The target is a family 2 glycosyl transferase from Pectobacteriaceae.

Target sequence: MKIEVLISTMNEGLKNINLVNYWDYLIIHQVTDNKNVEYQLFYESVLASTNVRYIQMDAVGLSISRNKALENSVGDFLWIMDDDVIIHDDAFKRICELIEKNCNYDVFVLNHSDDVNIKKTNKKYREHNMFSSASISSIDILMNRKLVESGIRFDRRFGLGTTLPSGEEYIFITDALKKNFCVLQTDLVVSYHPPFSSGLDFFSSENKIAAKVEMFKRIFGFKGRLLAIAFFIKKFPKYAFSGSFNRVFKVVLKRALFRYP

Starting nanobody sequence: EVQLLESGGGEVQPGGSLRLSCAASGFTVSDYNMSWYRQAPGKQREWVSVILSDGKTLYAESVKGRFTISRDNAKNTLYLQMSSLRAEDTAVYYCVRHDHSPYSGRRRGIWYWGQGTLVTVKP

Predicted complex (target, then binder):
């Protein structure tokens, strides 16, 4: 069984990658600073191995990078990953056992932590649905390659580096659910992610707000408009106290309630 | 059995110098690309320098001109000479053997990390 870790990175982020033994890796490197030759030398000197592959690209956008990885992947199972995540030394064995014991699932939702000593969560093993999958983080997605073979890809309109900078993972998983793939929540903590992340809020720009509205519309169609409104009503305390109310109101009004060209 | 043992860390004033050592056993240092990495409290590990099996060296931009990686093949030891030290150089420094060796082609890539040695640059 071949499990391939698909790492997306940009520019100097290549130098942050920490590789762990026993994995096959595919690194997709978005280069926008014209240092292609310098990065190729670094890869060859520091990262290259018989189990590591590396592709540079000049297109921008996290979803485009991940789709490049999916299209060039060769593993039986594929693990979505960022350049700032450290995989636990025992993860390979634990993941192999997980897959063998749960052969009727197509996607496994792993977990990460900001504490290297945490090995499990209190989450129950359960099958995800169209609503529960909203909580899934991209670096926790371990998928059977049959998803890629079915044509499932990240929606290029969404994700970091686009005008709709979030929601790509929920769309990806719900597209899989719509094709009747089975998604299992696990309790395994197999990776460490630093405690600070760029994805901490959904309201600090019009693009972030638009991404949430458009995500719900993309997943649920007409009903998505109502779900987007409900989401922002529920989250009112988070953005009202930061002074973002007018921005949220304007964007939600335009995108969820009115149909402007 | 591959082993990497770092030493030479300690406290130093800004502008000072330290030399880190990494004694290697179970393999020949010159057969592999060898690196130094560092990790400051609350930050992820970052690459510092590499010496290739052919003797070429590369440096992170933040240490270029201040740090020198070298090896002594007779002692099977990797070195990092650090000079003009700054507060931001405070970290645990790790010796790393990379998989990129002309002699390792029969096995999957295996990276080996030492236990680390602490360098503290006092403010």
């Amino acid at each position: 069984m071949k499990i391939e870790v698909l790492i997306s990175t940009m520019n100097e982020g290549l130098k942050n990658i920490n590789l762990v033994n026993y994995w096959d890796y595919l690194i997709i490197h978005q280069v926008t600073d014209n240092k292609n030759v310098e990065y190729q030398l670094f890869y060859e000197s520091v990262l290259a191995s018989t189990n590591v592959r590396y592709i540079q690209m000049d297109a921008v956008g996290l979803s485009i990078s991940r789709n490049k990885a999916l299209e060039n992947s060769v593993g039986d199972f594929l693990w979505i990953m960022d350049d700032d995540v450290i995989i636990h030394d025992d993860a390979f064995k634990r993941i192999c056992e997980l897959i063998e014991k749960n052969c009727n699932y197509d996607v496994f939702v792993l977990n990460h932590s900001d504490d290297v000593n945490i090995k499990k969560t209190n989450k129950k093993y359960r099958e995800h649905n169209m609503f529960s999958s909203a909580s899934i983080s991209s670096i926790d997605i371990l998928m059977n390659r049959k998803l890629v073979e079915s044509g499932i890809r990240f929606d290029r309109r969404f994700g970091l580096g686009t005008t709709l900078p979030s929601g790509e993972e929920y769309i990806f998983i719900t597209d899989a659910l719509k094709k009747n793939f089975c998604v299992l929540q696990t309790d395994l903590v197999v990776s460490y992610h630093p405690p600070f992340s760029s994805g901490l809020d959904f309201f600090s720009s019009e693009n972030k707000i638009a991404a949430k509205v458009e995500m719900f519309k993309r997943i649920f169609g007409f009903k998505g408009r109502l779900l987007a409104i409900a989401f922002f009503i529920k989250k009112f305390p988070k953005y009202a106290f930061s002074g973002s109310f007018n921005r949220v109101f304007k964007v939600v009004l335009k995108r969820a309630l009115f149909r402007y060209p | 059995e591959v082993q990497l043992l770092e030493s030479g860390g300690g406290e130093v004033q800004p502008g000072g110098s330290l030399r880190l050592s990494c004694a290697a056993s179970g393999f020949t240092v010159s057969d592999y690309n060898m690196s130094w990495y560092r990790q400051a409290p609350g930050k992820q590990r970052e690459w510092v320098s590499v010496i290739l099996s052919d003797g070429k060296t590369l440096y992170a931009e933040s240490v270029k001109g201040r740090f020198t990686i070298s090896r002594d093949n007779a002692k099977n030891t990797l070195y990092l000479q650090m000079s003009s030290l700054r507060a931001e150089d405070t970290a645990v420094y790790y010796c790393v053997r990379h998989d990129h060796s002309p002699y390792s082609g029969r096995r999957r890539g295996i990276w080996y990390w030492g236990q680390g040695t602490l360098v503290t640059v006092k403010p």

Every structure and every verdict on binding here comes from computation, not experiment.

## Variant 1: V50Y, H100K

With V50Y in CDR2 and H100K in CDR3, predicted affinity falls sharply. In the starting binder, V50 rests against target V46 and H100 against target A48. A tyrosine may crowd the valine pairing, but the variant has no reliable binding mode in which to check this.

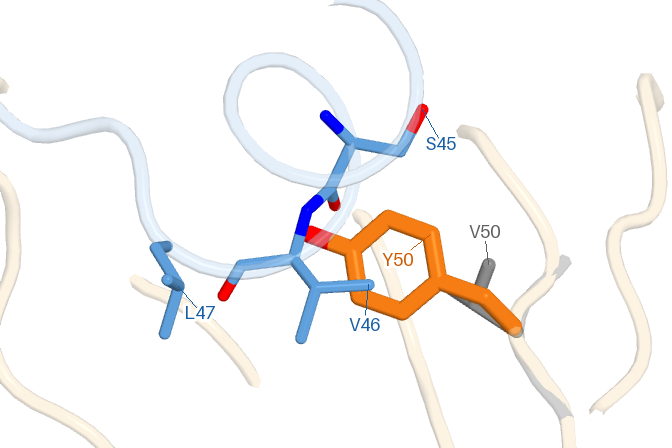
V50Y is overlaid on the earlier pose, with the old side chain gray, the new one orange, and target S45, V46 and L47 blue. Each close-up shows one of several predicted models, with close polar atoms joined by dashes; some don't hold up in repeat predictions, and the text doesn't count them.

## Variant 2: L58Y, G109L

Combining L58Y in CDR2 with G109L in CDR3 is predicted to be very damaging. Binder L58 originally meets target L41, while G109 grazes the target loops around N21 and T50. The variant's placement is uncertain, though added bulk at either site is a plausible cause.

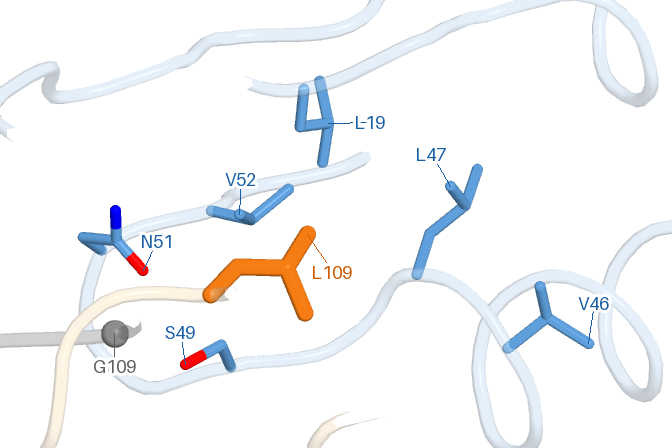
G109L is shown with target L19, V46, S49 and V52.

## Variant 3: N33Q, R108H, W111Y

N33Q in CDR1, with R108H and W111Y in CDR3, is expected to give a much weaker binder. Beforehand, binder N33 hydrogen-bonds to the backbone of target S45, R108 forms a salt bridge with target D24, and W111 lies against target L19, S49 and V52. No dependable complex emerges. Even mild-looking substitutions alter chemistry: glutamine reaches farther than asparagine, and histidine is mostly uncharged.

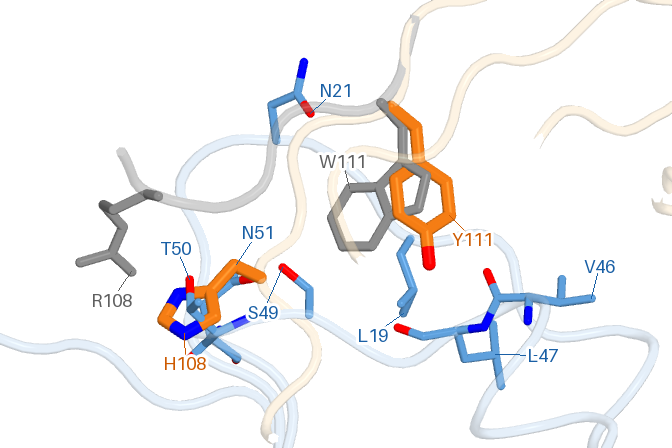
W111Y and R108H are overlaid on the earlier pose with target L19, N21 and S49.

## Variant 4: N33H, D99G, I110D

Predicted affinity drops steeply when N33H joins the CDR3 substitutions D99G and I110D. Binder D99 and I110 initially only brush target S49 and N21, respectively. With the new arrangement unresolved, disrupting N33's hydrogen bond and putting a charge at 110 both remain possible explanations.

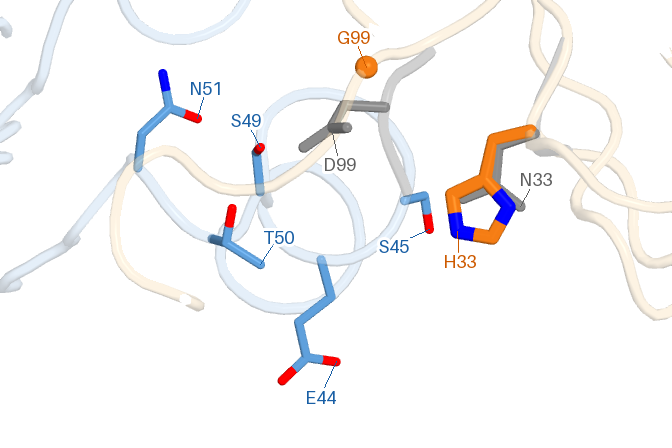
N33H and D99G are overlaid on the earlier pose with target E44, S45 and S49.

## Variant 5: H100K, R108Y, W111Q

Together, H100K, R108Y and W111Q are predicted to be severely damaging. They replace the binder's histidine beside target A48, the charge facing target D24 and the ring against target L19. The variant cannot be placed reliably, and no single substitution can be blamed.

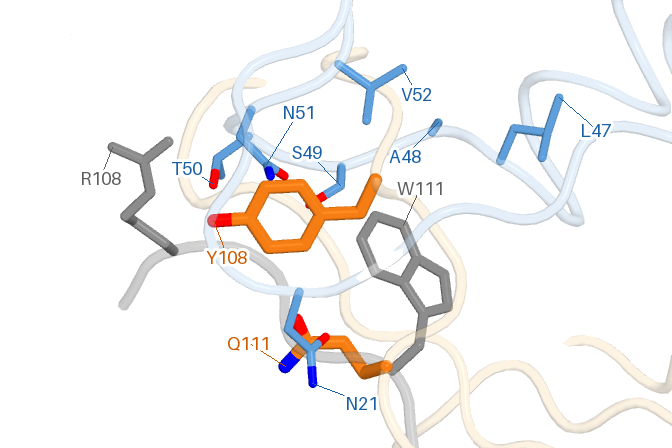
R108Y and W111Q are overlaid on the earlier pose with target N21, S49 and V52.

## Variant 6: R107Y, G109T

A much weaker binder is expected from R107Y with G109T. Both original CDR3 residues only skim the target, R107 at target T50. These faint contacts do not explain the result, and the variant's position is uncertain. The starting design remains the running best.

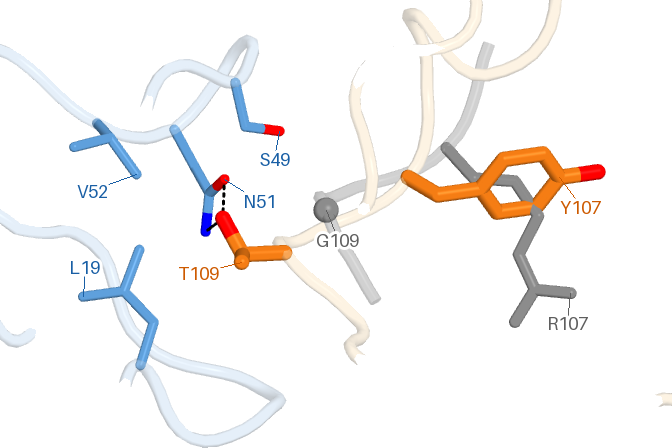
G109T and R107Y appear with target L19, S49, N51 and V52.

## Variant 7: H100R, S101G, Y103F

With H100R, S101G and Y103F in CDR3, predicted affinity rises. Binder H100 rests on target A48, whereas R100 merely grazes target E44. Positions 101 and 103 make no lasting contact before or after.

Elsewhere, binder framework residue Q44 gains a hydrogen bond to the backbone of target D84, so the benefit may be indirect, through a shift in how the nanobody sits. All three substitutions enter the running best.

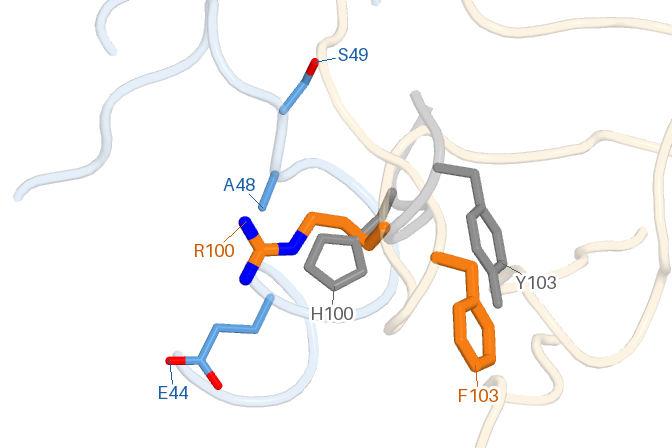
H100R and Y103F appear with target E44, A48 and S49.

## Variant 8: S104G, G109P

The CDR3 pair S104G and G109P is predicted to be damaging. Unlike the glycine it replaces, binder P109 engages the target, with a backbone hydrogen bond to target Y22 and a contact with N51. Binder R108 also reaches Y22, but W111 loses target V52. Position 104 goes from no steady contact to brushing target T50.

The lost nonpolar contact, or extra flexibility from G104, may outweigh the gains. The running best is unchanged.

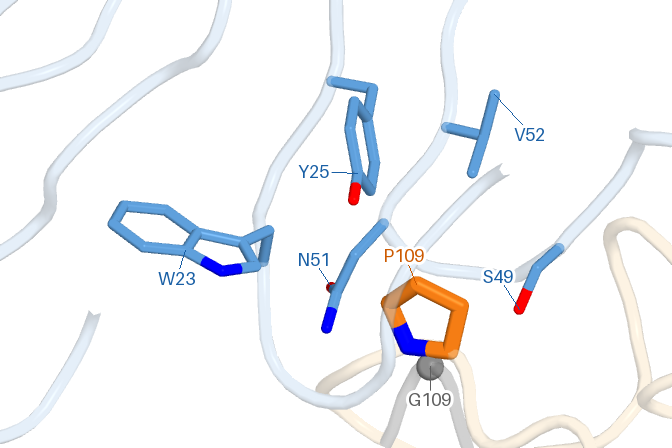
G109P is shown with target W23, Y25, N51 and V52.

## Variant 9: N33L, L52Q

Predicted affinity falls far below the running best with N33L and the CDR2 substitution L52Q. Both original residues engage S45 in a target helix, N33 by hydrogen bonding and L52 by packing. No trustworthy complex results. Leucine's side chain cannot hydrogen-bond and glutamine is more polar, so either may suit this spot poorly.

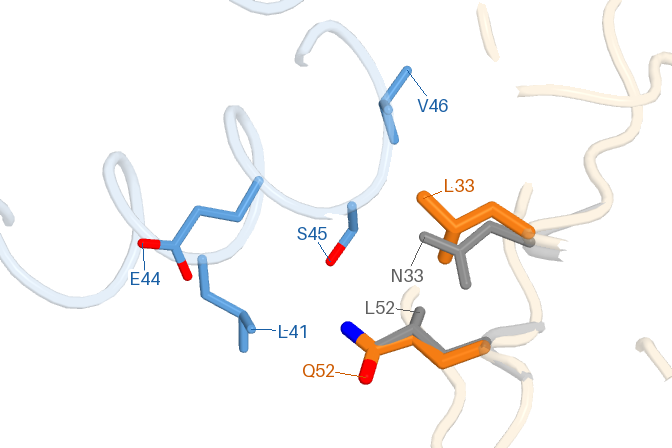
N33L and L52Q are overlaid on the earlier pose with target L41, E44, S45 and V46.

## Variant 10: G109P, W111Q

Pairing G109P with W111Q is expected to give a much stronger binder. Binder P109 settles against target N21 and Y22, which glycine hardly touches. Q111 gives up tryptophan's packing against target L19, V20, S49 and V52 but keeps its backbone hydrogen bond to N21.

Binder R107 now forms a salt bridge with target D24 and a hydrogen bond to the Y22 backbone. S104 bonds to target T50, although Q44 loses its packing against target D84.

Proline's rigidity and a smaller residue at 111 may together reseat CDR3. Each substitution appears earlier in a variant predicted to be weaker, which suggests that context matters. Both join the running best.

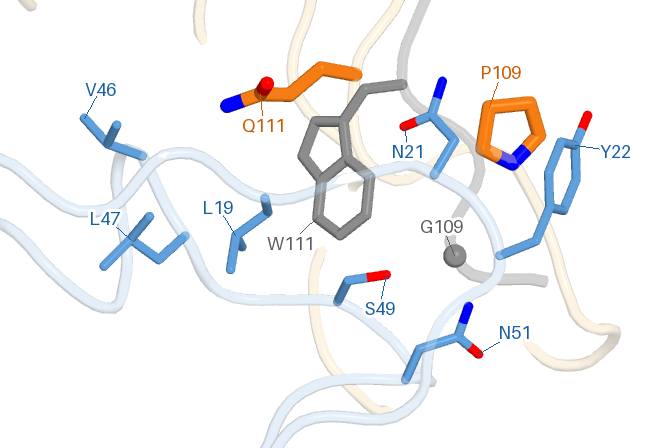
W111Q and G109P appear with target L19, N21, Y22 and S49.

## Variant 11: G101L, R106P

G101L with R106P, both in CDR3, is predicted to be advantageous. Binder L101 presses against target A48, which glycine only grazes, while position 106 loses its faint contact with target T50. Binder S104's bond to T50 and R107's contact with target N51 also disappear.

The new nonpolar contact or a stiffer loop could repay these losses, but their effects cannot be separated. Both substitutions carry forward.

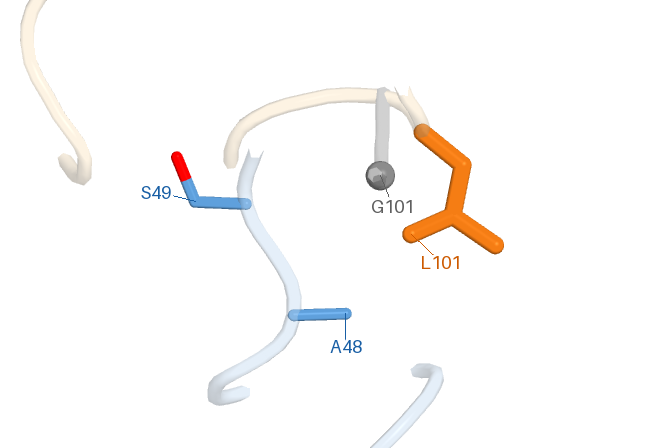
G101L is shown with target A48 and S49.

## Variant 12: R107D, I110V

With R107D and I110V, predicted affinity falls sharply. In the running best, binder I110 now nestles among target L19, N21, Y25, S49, N51 and V52, with a backbone hydrogen bond to N21. V110 keeps only S49. D107 loses arginine's hold on target Y22 and D24, while binder D99 and L101 release target S49 and A48.

Aspartate is probably repelled by D24, and valine may underfill the pocket.

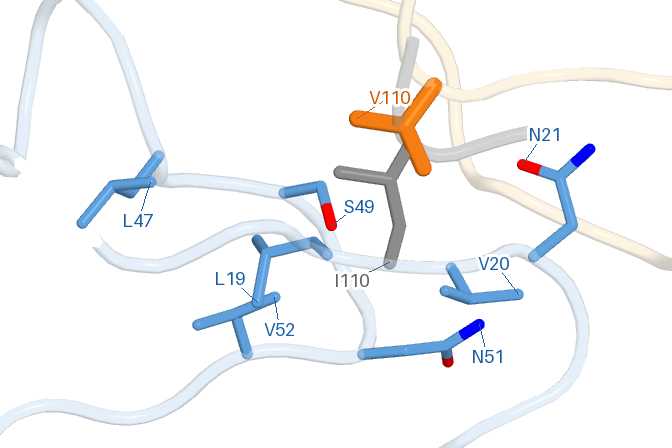
I110V is shown with target L19, N21, S49 and V52.

## Variant 13: V50I, I110N

V50I plus I110N is predicted to be highly damaging. Binder N110 keeps the backbone bond to target N21 but none of isoleucine's packing, suggesting that a polar amide suits this partly hydrophobic pocket poorly. Position 50 shifts from target V46 to S45.

Binder D99 loses target S49, P109 loses target N21, and binder E61 approaches the like-charged target E12. New contacts from L52 to target L41 and from F103 to target T50 apparently cannot compensate.

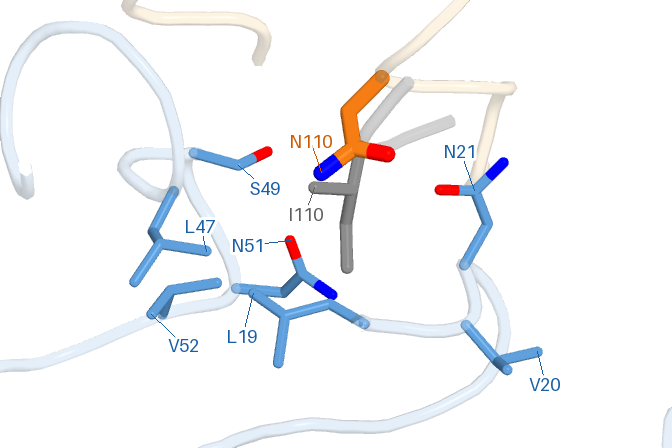
I110N is shown with target L19, N21, S49 and V52.

## Variant 14: S35F, R107N, P109L

S35F in CDR1, with R107N and P109L, is expected to make a far weaker binder. Binder S35 lies just within reach of target V46, where phenylalanine may be too large. The other substitutions remove the charge facing target D24 and the proline against target N21 and Y22. Without a credible placement, the cause stays open.

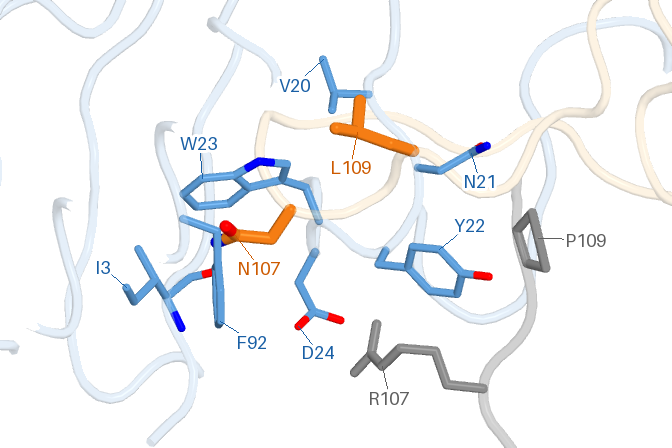
R107N and P109L are overlaid on the earlier pose with target N21, Y22 and D24.

## Variant 15: P109F, Q111W

A large fall in predicted affinity follows P109F and Q111W. Binder F109 meets target L19, N21 and S49, leaving Y22. W111 lies against target L19, V46 and L47 and retains the N21 bond, but lacks glutamine's hydrogen bond to the V46 backbone.

Binder I110 loses target L19, and R107 loses target Y22, which R108 now touches. The large rings appear to gain contacts by displacing well-placed neighbours.

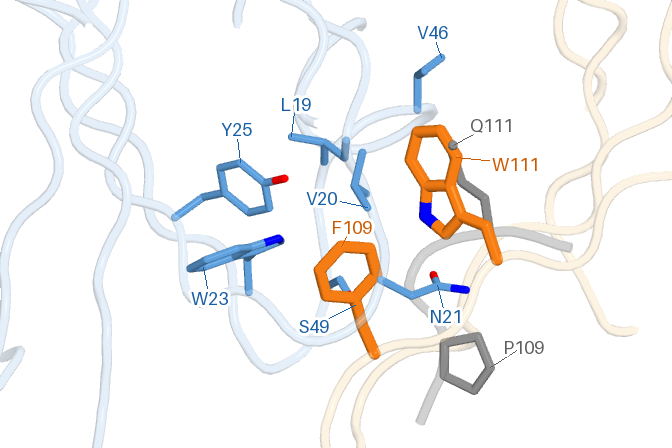
P109F and Q111W appear with target L19, N21, V46 and S49.

## Variant 16: S35E, P109N, Q111L

The combination of S35E, P109N and Q111L is predicted to be strongly damaging. It puts a charge near target V46, removes the proline beside target Y22, and replaces the amide able to bond to the V46 backbone. Any of these could contribute, as the new complex is too uncertain to interpret. The running best stands.

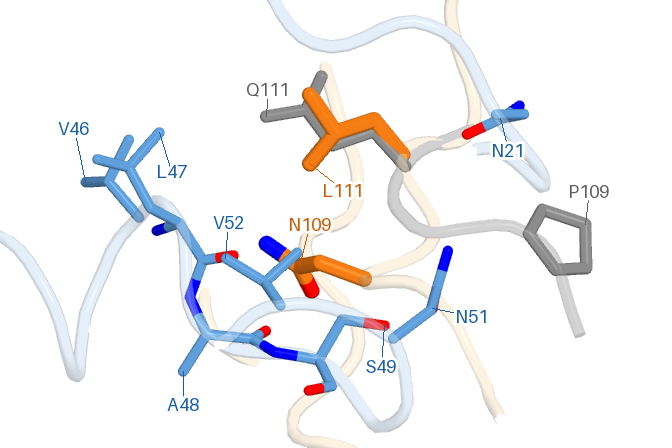
P109N and Q111L are overlaid on the earlier pose with target N21, V46 and S49.

## What the predictions favor

The overall best is variant 11, which carries H100R, S101L, Y103F, R106P, G109P and W111Q relative to the start. Its predicted affinity is far higher, and its interface is modelled with confidence.

Final sequence: EVQLLESGGGEVQPGGSLRLSCAASGFTVSDYNMSWYRQAPGKQREWVSVILSDGKTLYAESVKGRFTISRDNAKNTLYLQMSSLRAEDTAVYYCVRHDRLPFSGPRRPIQYWGQGTLVTVKP

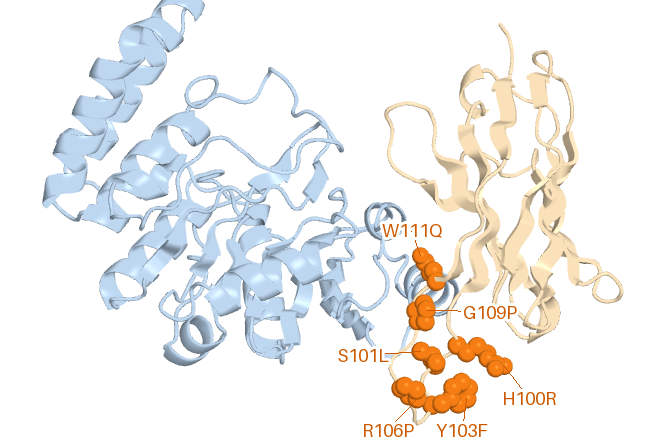
The final complex shows the target in pale blue and the binder in pale orange, with side chains that differ from the start as orange spheres.

Along the target helix spanning L41 to V46, the predictions favor a nonpolar face of binder W47, V50, L52 and L58, with N33 and H98 hydrogen-bonding to the helix backbone. Binder Q44 adds a polar anchor at target D84.

In CDR3, they favor a hydrogen-bond acceptor at 99 for target S49, leucine at 101 for target A48, and a positive charge at 107 for target D24. Proline at 109 suits target N21 and Y22, isoleucine at 110 fills the pocket around target L19 and V52, and glutamine at 111 bonds to target N21 and V46. Since no substitution is tested alone, these preferences hold as a combination.

The predictions argue against combinations that reverse the charge at 107, make 110 smaller or polar, place large rings at both 109 and 111, or disturb helix-facing positions 33, 35, 50, 52 and 58.